The target is a glycosyltransferase 2-like prokaryotic type domain-containing protein from Halalkalibacter akibai.

Target sequence: MVFTQYYPQFTLEQRSLLYHTLYDKGLWKNEYWGDESQIKTLLTPKQLTEDFNKIEDFIFQEKVDERTIKEYEETTYAPWLLFVTRCVSVKRRNLDKVGWFDERFKKYGLEDWELGYRLHLEGVSFVSMRERVGYHQEHPKAQSEADGNNENLKYMFEKFGFSDPELNLFSFCPAYDNIALYKDHLRSLDKLKKKGKKKKYKNMNQEWKSLAKEFYYQ

Starting nanobody, numbered sequentially along the chain: DVQLVESGGGSVQAGGSLRLSCAASGKTDSIKTMGWFRQAPGKEREGVAAGTFGIDRTYYADSVKGRFTVSLDNAENTVYLQMNSLKPEDTALYYCAAAEVLSLRLSGPELYDYWGQGTQVTVSS

The predicted pose of the binder on its target:
């Protein structure tokens, strides 16, 4: 998967870093970085401006299998999960129609997928591109950012209710790590309806709704 | 077109352990949930434990919580039931079951599309 380049917006006191942990595996601590003072600048903004191709020496790319790529191209189930604001384009008129980002999201997380969800409800089409169109610079994340996901998910249910299995599934199978699996579960639920198993579909849809409510009212 | 084969049953004294296995073959890519049921003579078939592929969620009957552990092996399409601290009341015919839909709790047998033949577990006092 290719992401938009995150060009440094840091002040002179914040260093823009191409992650040396991507270049020298073993310095990176999982989903949370170690001490930020240990981070070293690999390329300066001046070096990138003078020769952007130098960025290629520091790109970490995890191989993504063809099945996963095809699931991201699938748009019948939860296409709003393709709305990742690190690398997305959308016509301004569509943003004007749905009301842009919701600023009531308290912490980092879900704000882009919530906007994508509103675009999806308006019937906006989603397209996943295979070609590399940009780069993303990984950066340290604050511990409090991880804590905000549950509060923001509760806010999504407050805003949209419990009528949509595409949203309800998130309360017990969050899409953060595997969008393809998320879509596959939605496809499996829909398959019950397509096979004429209406009672089983209704029961499972109600079970998903019940779990979303349990999550919300905790 | 999905076949389930249980193994690992047998006899053990109270306080002992057994590990059940259930291998799925055939069109297994449609399987989302696998679980274990049991039926003692004269009793209804009851859910014991279940797991869901891909979301690392497991469910247990209250009578077995803390003693039994269900686990799944995606590569082998196999579900395991580790049974510790066995009691005579755990004596039953244990069935493996599989469903083509995500289970969100320890669901009844009507959720499940495919069933094994069962393996006997006997716990003597």
């Amino acid at each position: 998967m290719v992401f938009t380049q995150y060009y440094p917006q840091f002040t002179l006191e914040q260093r823009s870093l191409l992650y040396h942990t991507l270049y020298d595996k073993g310095l990176w601590k999982n989903e949370y970085w170690g001490d930020e003072s240990q981070i070293k600048t690999l390329l300066t903004p001046k070096q990138l401006t003078e020769d952007f191709n130098k960025i290629e020496d520091f790109i970490f790319q995890e191989k993504v299998d063809e099945r996963t790529i095809k699931e991201y191209e699938e748009t019948t189930y939860a296409p709003w999960l393709l709305f990742v604001t690190r690398c997305v384009s959308v016509k301004r008129r569509n943003l004007d129609k749905v009301g842009w980002f919701d600023e009531r999201f308290k912490k980092y997380g879900l704000e882009d997928w919530e906007l994508g969800y509103r675009l999806h409800l308006e019937g906006v089409s989603f397209v996943s591109m295979r070609e590399r169109v940009g780069y993303h610079q990984e950066h340290p994340k604050a511990q409090s950012e991880a804590d905000g996901n549950n509060e923001n998910l509760k806010y999504m249910f407050e805003k949209f209710g419990f009528s949509d299995p595409e949203l309800n599934l998130f309360s017990f199978c969050p899409a953060y790590d595997n969008i393809a699996l998320y879509k596959d579960h939605l496809r499996s639920l829909d398959k019950l309806k397509k096979k004429g198993k209406k009672k089983k579909y209704k029961n499972m849809n109600q079970e998903w709704k019940s779990l979303a409510k349990e999550f919300y009212y905790q | 077109d999905v076949q389930l084969v249980e193994s690992g049953g047998g006899s053990v004294q109270a306080g002992g352990s057994l590990r059940l296995s259930c291998a799925a073959s055939g069109k297994t890519d449609s399987i989302k949930t696998m679980g274990w049921f049991r039926q003692a003579p004269g009793k209804e078939r009851e859910g014991v434990a279940a797991g869901t592929f891909g979301i690392d969620r497991t469910y247990y009957a209250d009578s077995v919580k803390g003693r039994f552990t269900v686990s799944l092996d995606n590569a082998e399409n196999t579900v395991y039931l580790q049974m510790n601290s066995l009691k005579p009341e755990d004596t039953a015919l244990y069935y493996c079951a599989a469903a083509e839909v995500l289970s969100l709790r320890l669901s009844g047998p009507e959720l499940y599309d495919y069933w094994g033949q069962g393996t006997q577990v006997t716990v003597s006092s």

Every structure and binding outcome here is a computed prediction, with no experimental measurement behind it.

## Step 1: Leu104

The binder's Leu104, in CDR3, rests against the target's Phe172 and Leu211, and its backbone hydrogen-bonds to Glu207. Is mutating leucine 104 to tyrosine expected to increase affinity?

No, a decrease is expected, and the starting design remains the current lead. The variant cannot be placed reliably on the target, perhaps because a rigid ring with a hydroxyl fits this hydrophobic patch poorly.

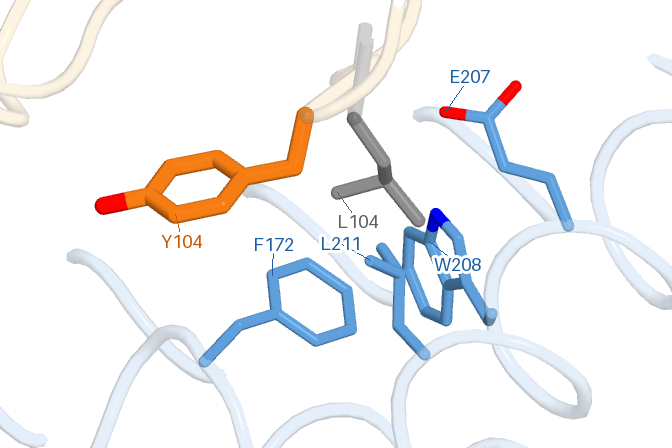
Leucine 104 to tyrosine near target Phe172, Glu207 and Leu211, with the old side chain gray, the new one orange and target residues blue. Dashes in these pictures mark polar contacts in a single prediction; the text counts only contacts that most of the models share.

## Step 2: Thr52

The binder's Thr52, in CDR2, makes no lasting target contact. Could threonine 52 to leucine weaken the interaction?

Unlikely; predicted binding stays similar, and the mutation is not kept. Leucine finds no consistent partner either, although the binder's Val101 now touches target Ser188.

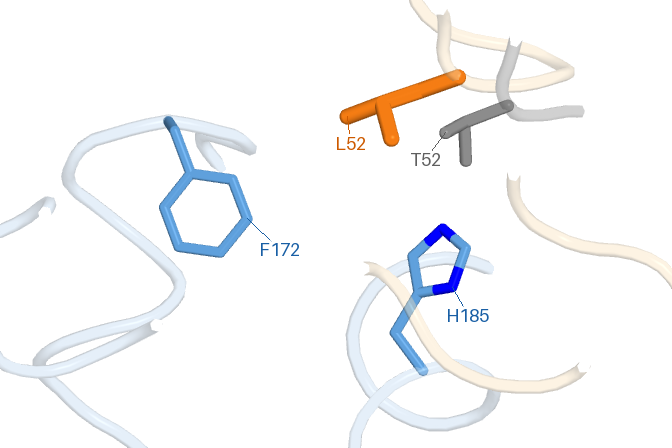
Threonine 52 to leucine, with target Phe172 and His185.

## Step 3: Leu102

In CDR3, the binder's Leu102 nestles against target Phe172, His185 and Trp208. If the current lead acquires leucine 102 to lysine, which way would binding move?

Downward, the prediction says, so leucine stays. No dependable binding mode emerges, plausibly because burying a charge among these rings is costly.

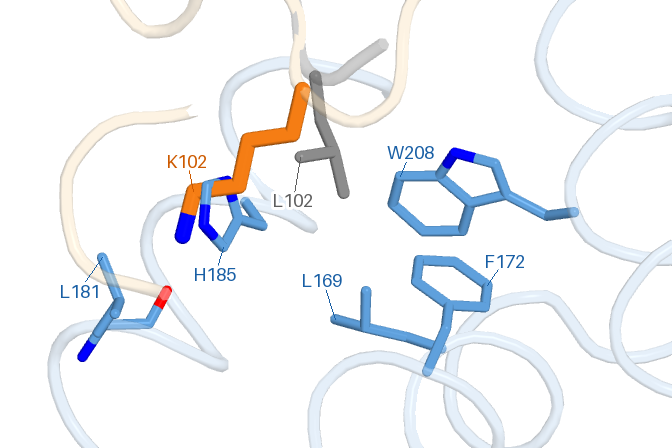
Leucine 102 to lysine, overlaid on the earlier pose, with target Phe172, His185 and Trp208.

## Step 4: Leu104 and Leu111

The binder's Leu104 lies against target Phe172 and Leu211, while Leu111, also in CDR3, touches Met204 and hydrogen-bonds through its backbone to Lys200. Should we expect leucine 104 to lysine plus leucine 111 to proline to leave binding intact, or change it?

Expect a change for the worse; both are dropped. The complex becomes uncertain. Lysine brings charge to a hydrophobic patch and proline constrains the backbone, so either could be responsible.

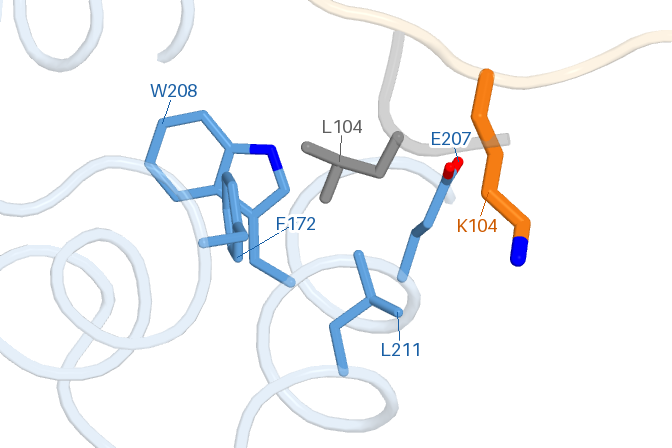
Leucine 104 to lysine, overlaid on the earlier pose, with target Phe172, Glu207 and Leu211.

## Step 5: Lys32

The binder's Lys32, in CDR1, forms a salt bridge with target Asp184 and touches Ser188. Is lysine 32 to asparagine expected to increase affinity?

No, affinity is predicted to fall, and lysine is retained. The variant has no well-defined placement, probably because short, neutral asparagine cannot replace the salt bridge.

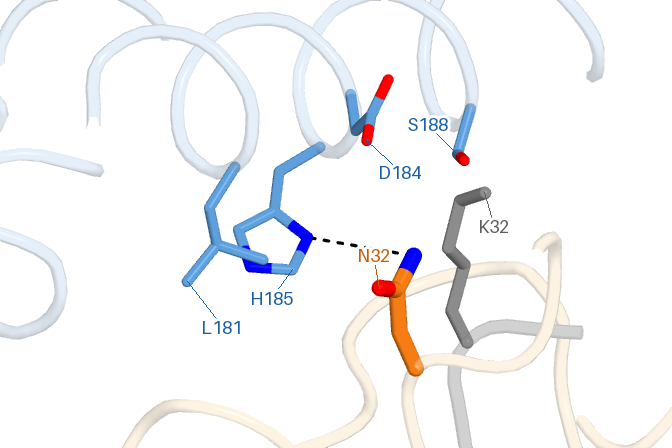
Lysine 32 to asparagine, with target Asp184, His185 and Ser188.

## Step 6: Phe53 and Glu100

The binder's Phe53, in CDR2, grazes target His185, and Glu100, in CDR3, forms a salt bridge with Lys195. Could phenylalanine 53 to tryptophan plus glutamate 100 to aspartate weaken the interaction?

Unlikely; the pair is predicted to strengthen it, and this variant becomes the current lead. Trp53 has no persistent contact, Asp100 trades the salt bridge for a backbone hydrogen bond to target Ser188, and the binder's Lys32 now touches His185. Neither mutation can be credited alone.

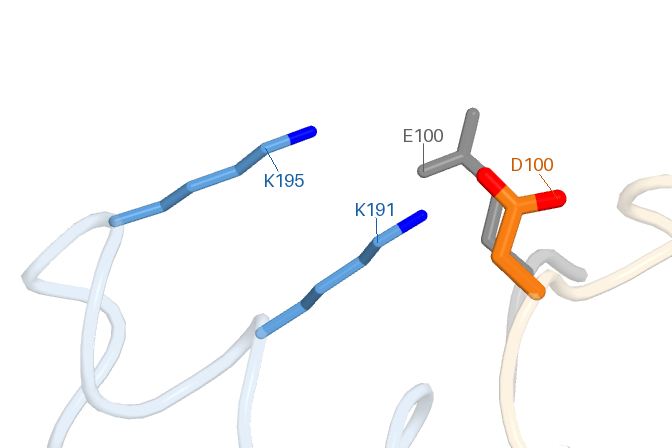
Glutamate 100 to aspartate, with target Lys191 and Lys195.

## Step 7: Lys32 and Leu111

The binder's Lys32 pairs with target Asp184 and touches His185 and Ser188; Leu111 meets Lys200 and Met204. If the current lead acquires lysine 32 to tyrosine and leucine 111 to phenylalanine, which way would binding move?

Downward, by prediction, so neither is kept. The binder's position becomes doubtful. Losing the positive charge may hurt, as in step 5, but phenylalanine's bulk could also contribute.

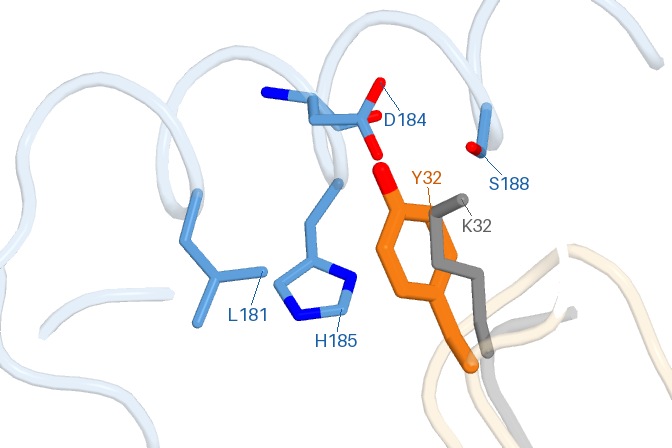
Lysine 32 to tyrosine, overlaid on the earlier pose, with target Asp184, His185 and Ser188.

## Step 8: Arg105

In CDR3, the binder's Arg105 leans on target Glu207 and forms a salt bridge with Glu214. Should we expect arginine 105 to aspartate to leave binding intact, or change it?

Predicted binding is left about intact, and the current lead stands. Asp105 hydrogen-bonds to Glu207 through its backbone despite their like charges. The binder's Ser103 gains contact with Met204, while Leu104 loses Phe172 and Ser107 loses its bond to Glu207. The salt bridge appears dispensable, though these shifts do not explain the even result.

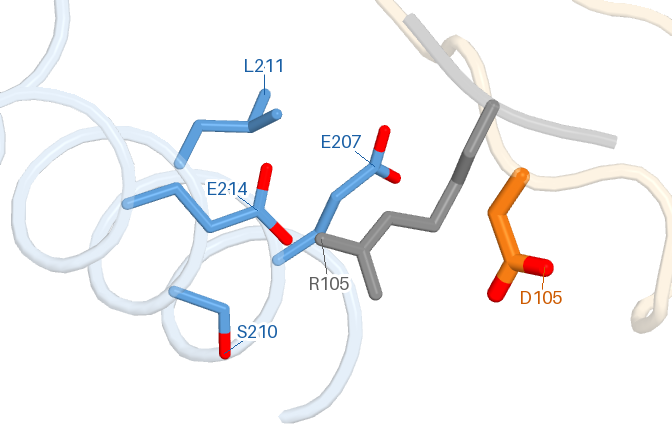
Arginine 105 to aspartate, with target Glu207, Ser210 and Glu214.

## Step 9: Ser107

The binder's Ser107, in CDR3, hydrogen-bonds to target Glu207. Is serine 107 to phenylalanine expected to increase affinity?

No, a decrease is expected, and the mutation is discarded. No convincing complex forms, likely because phenylalanine crowds the acid while offering no side-chain hydrogen bond.

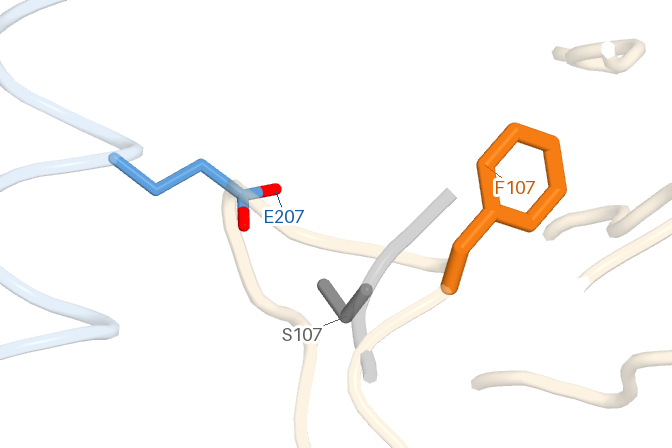
Serine 107 to phenylalanine, overlaid on the earlier pose, with target Glu207.

## Step 10: Ala99

The binder's Ala99, early in CDR3, has no regular contact with the target. Could alanine 99 to leucine weaken the interaction?

Unlikely; it is predicted to strengthen it greatly, and joins the current lead. Leu99 only brushes target Lys200, but the binder's Asp100 gains a salt bridge to that lysine, while Leu111 loses Met204. The larger side chain may act indirectly, by bracing the loop.

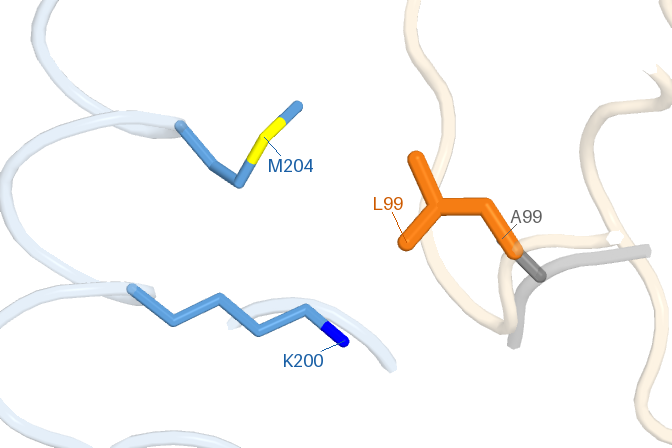
Alanine 99 to leucine, with target Lys200 and Met204.

## Step 11: Leu111

The binder's Leu111 lies along target Lys200 and makes a backbone hydrogen bond to it. If the current lead acquires leucine 111 to arginine, which way would binding move?

Sharply downward in the prediction, so leucine remains. The variant finds no reliable seat, possibly because arginine and Lys200 repel each other.

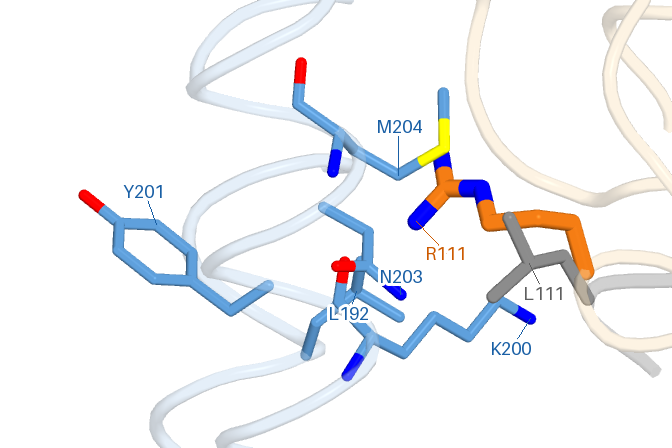
Leucine 111 to arginine, overlaid on the earlier pose, with target Leu192, Lys200 and Met204.

## Step 12: Ser103 and Arg105

In CDR3, the binder's Ser103 hydrogen-bonds to target Glu207, and Arg105 engages Glu207, Ser210 and Glu214. Should we expect serine 103 to valine plus arginine 105 to asparagine to leave binding intact, or change it?

Expect a large change for the worse; both are rejected. The binding mode is unresolved. Position 105 tolerated aspartate earlier, which casts suspicion on the lost serine hydroxyl, but valine is never tested alone.

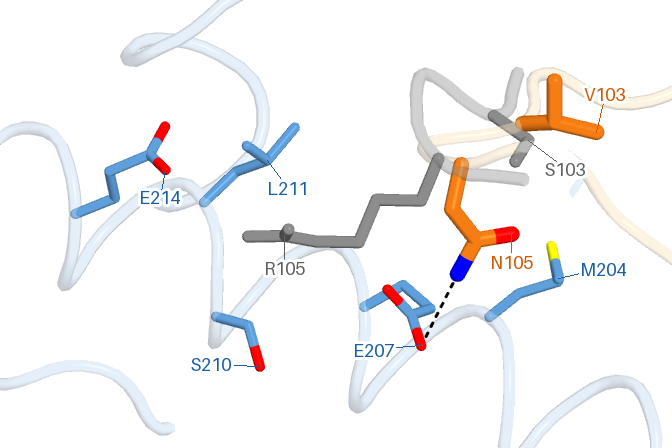
Serine 103 to valine and arginine 105 to asparagine, with target Glu207, Ser210 and Glu214.

## Step 13: Leu102

The binder's Leu102 touches target Phe172, His185 and Trp208, with a backbone hydrogen bond to Trp208. Is leucine 102 to phenylalanine expected to increase affinity?

No, a large decrease is expected, and leucine stays. Phe102 still meets Phe172 and His185 but loses Trp208 entirely. Together with step 3, this suggests that shape matters here as well as hydrophobicity.

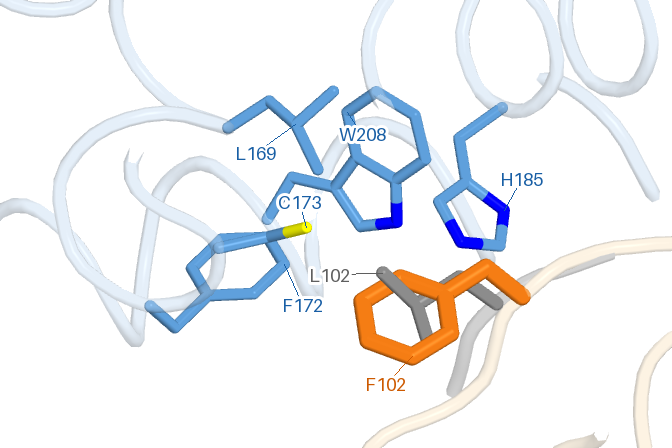
Leucine 102 to phenylalanine, with target Phe172, His185 and Trp208.

## Step 14: Ser107

The binder's Ser107 still hydrogen-bonds to target Glu207. Could serine 107 to asparagine weaken the interaction?

Unlikely; predicted binding strengthens, and the current lead takes the mutation. Asn107 keeps the hydrogen bond, while the binder's Lys32 loses contact with Ser188. The amide may reach the acid more comfortably, but the contacts alone do not explain the gain.

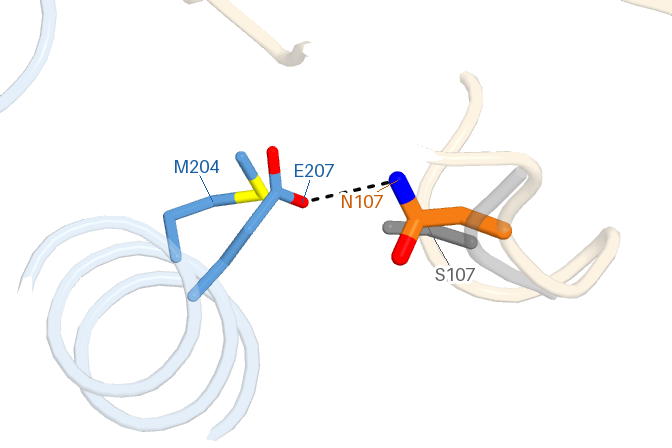
Serine 107 to asparagine, with target Met204 and Glu207.

## Step 15: Asp100 and Val101

In CDR3, the binder's Asp100 pairs with target Lys200, and Val101 sits against Leu189, Leu192 and Met204. If the current lead acquires aspartate 100 to glutamine and valine 101 to phenylalanine, which way would binding move?

Steeply downward, the prediction says, and neither is kept. The complex cannot be modelled with confidence. The lost charge, an oversized ring or both may be to blame.

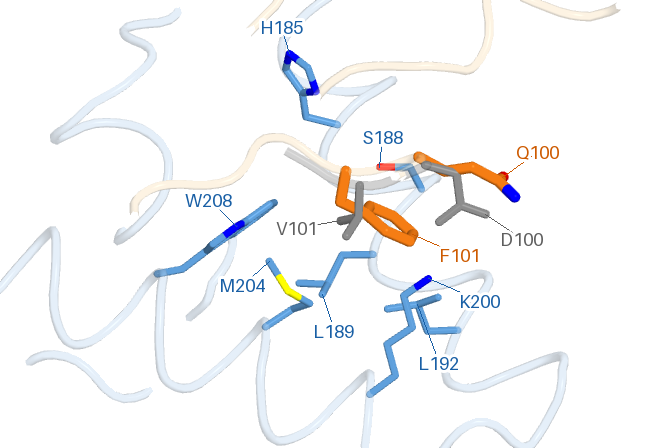
Aspartate 100 to glutamine and valine 101 to phenylalanine, overlaid on the earlier pose, with target Leu189, Leu192, Lys200 and Met204.

## What the predictions favor

The best design comes from step 14 and carries phenylalanine 53 to tryptophan, alanine 99 to leucine, glutamate 100 to aspartate and serine 107 to asparagine. Its interface is confidently modelled, and its predicted binding is far better than the starting design's.

Final sequence: DVQLVESGGGSVQAGGSLRLSCAASGKTDSIKTMGWFRQAPGKEREGVAAGTWGIDRTYYADSVKGRFTVSLDNAENTVYLQMNSLKPEDTALYYCAALDVLSLRLNGPELYDYWGQGTQVTVSS

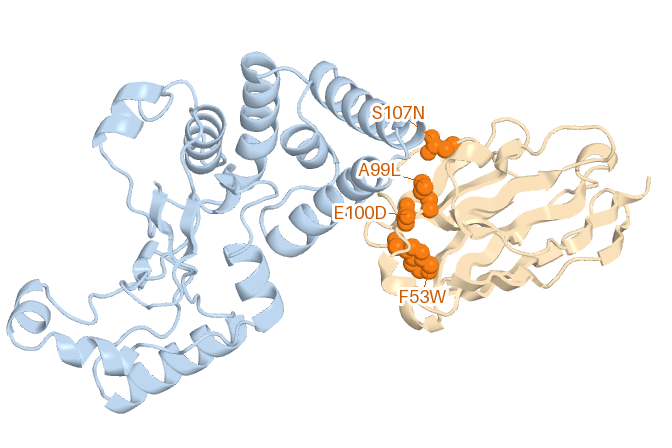
The whole final complex, with the target pale blue, the binder pale orange and the mutated side chains as orange spheres.

The predictions favor an aliphatic core in the binder's CDR3: Val101 against target Leu189, Leu192 and Met204, Leu102 against Phe172 and His185, and Leu104 against Phe172 and Leu211. They also favor leucine at binder positions 99 and 111, near target Lys200.

Around this core, the favored design matches charges and hydrogen bonds. The binder's Lys32 pairs with target Asp184, Asp100 and the untested Asp113 face Lys200, and Ser103 and Asn107 bond to Glu207. Binder positions 52 and 105 seem more forgiving.

The predictions argue against aromatic rings at binder positions 102, 104 and 107, positive charge at 102 or 111, and giving up the lysine at 32.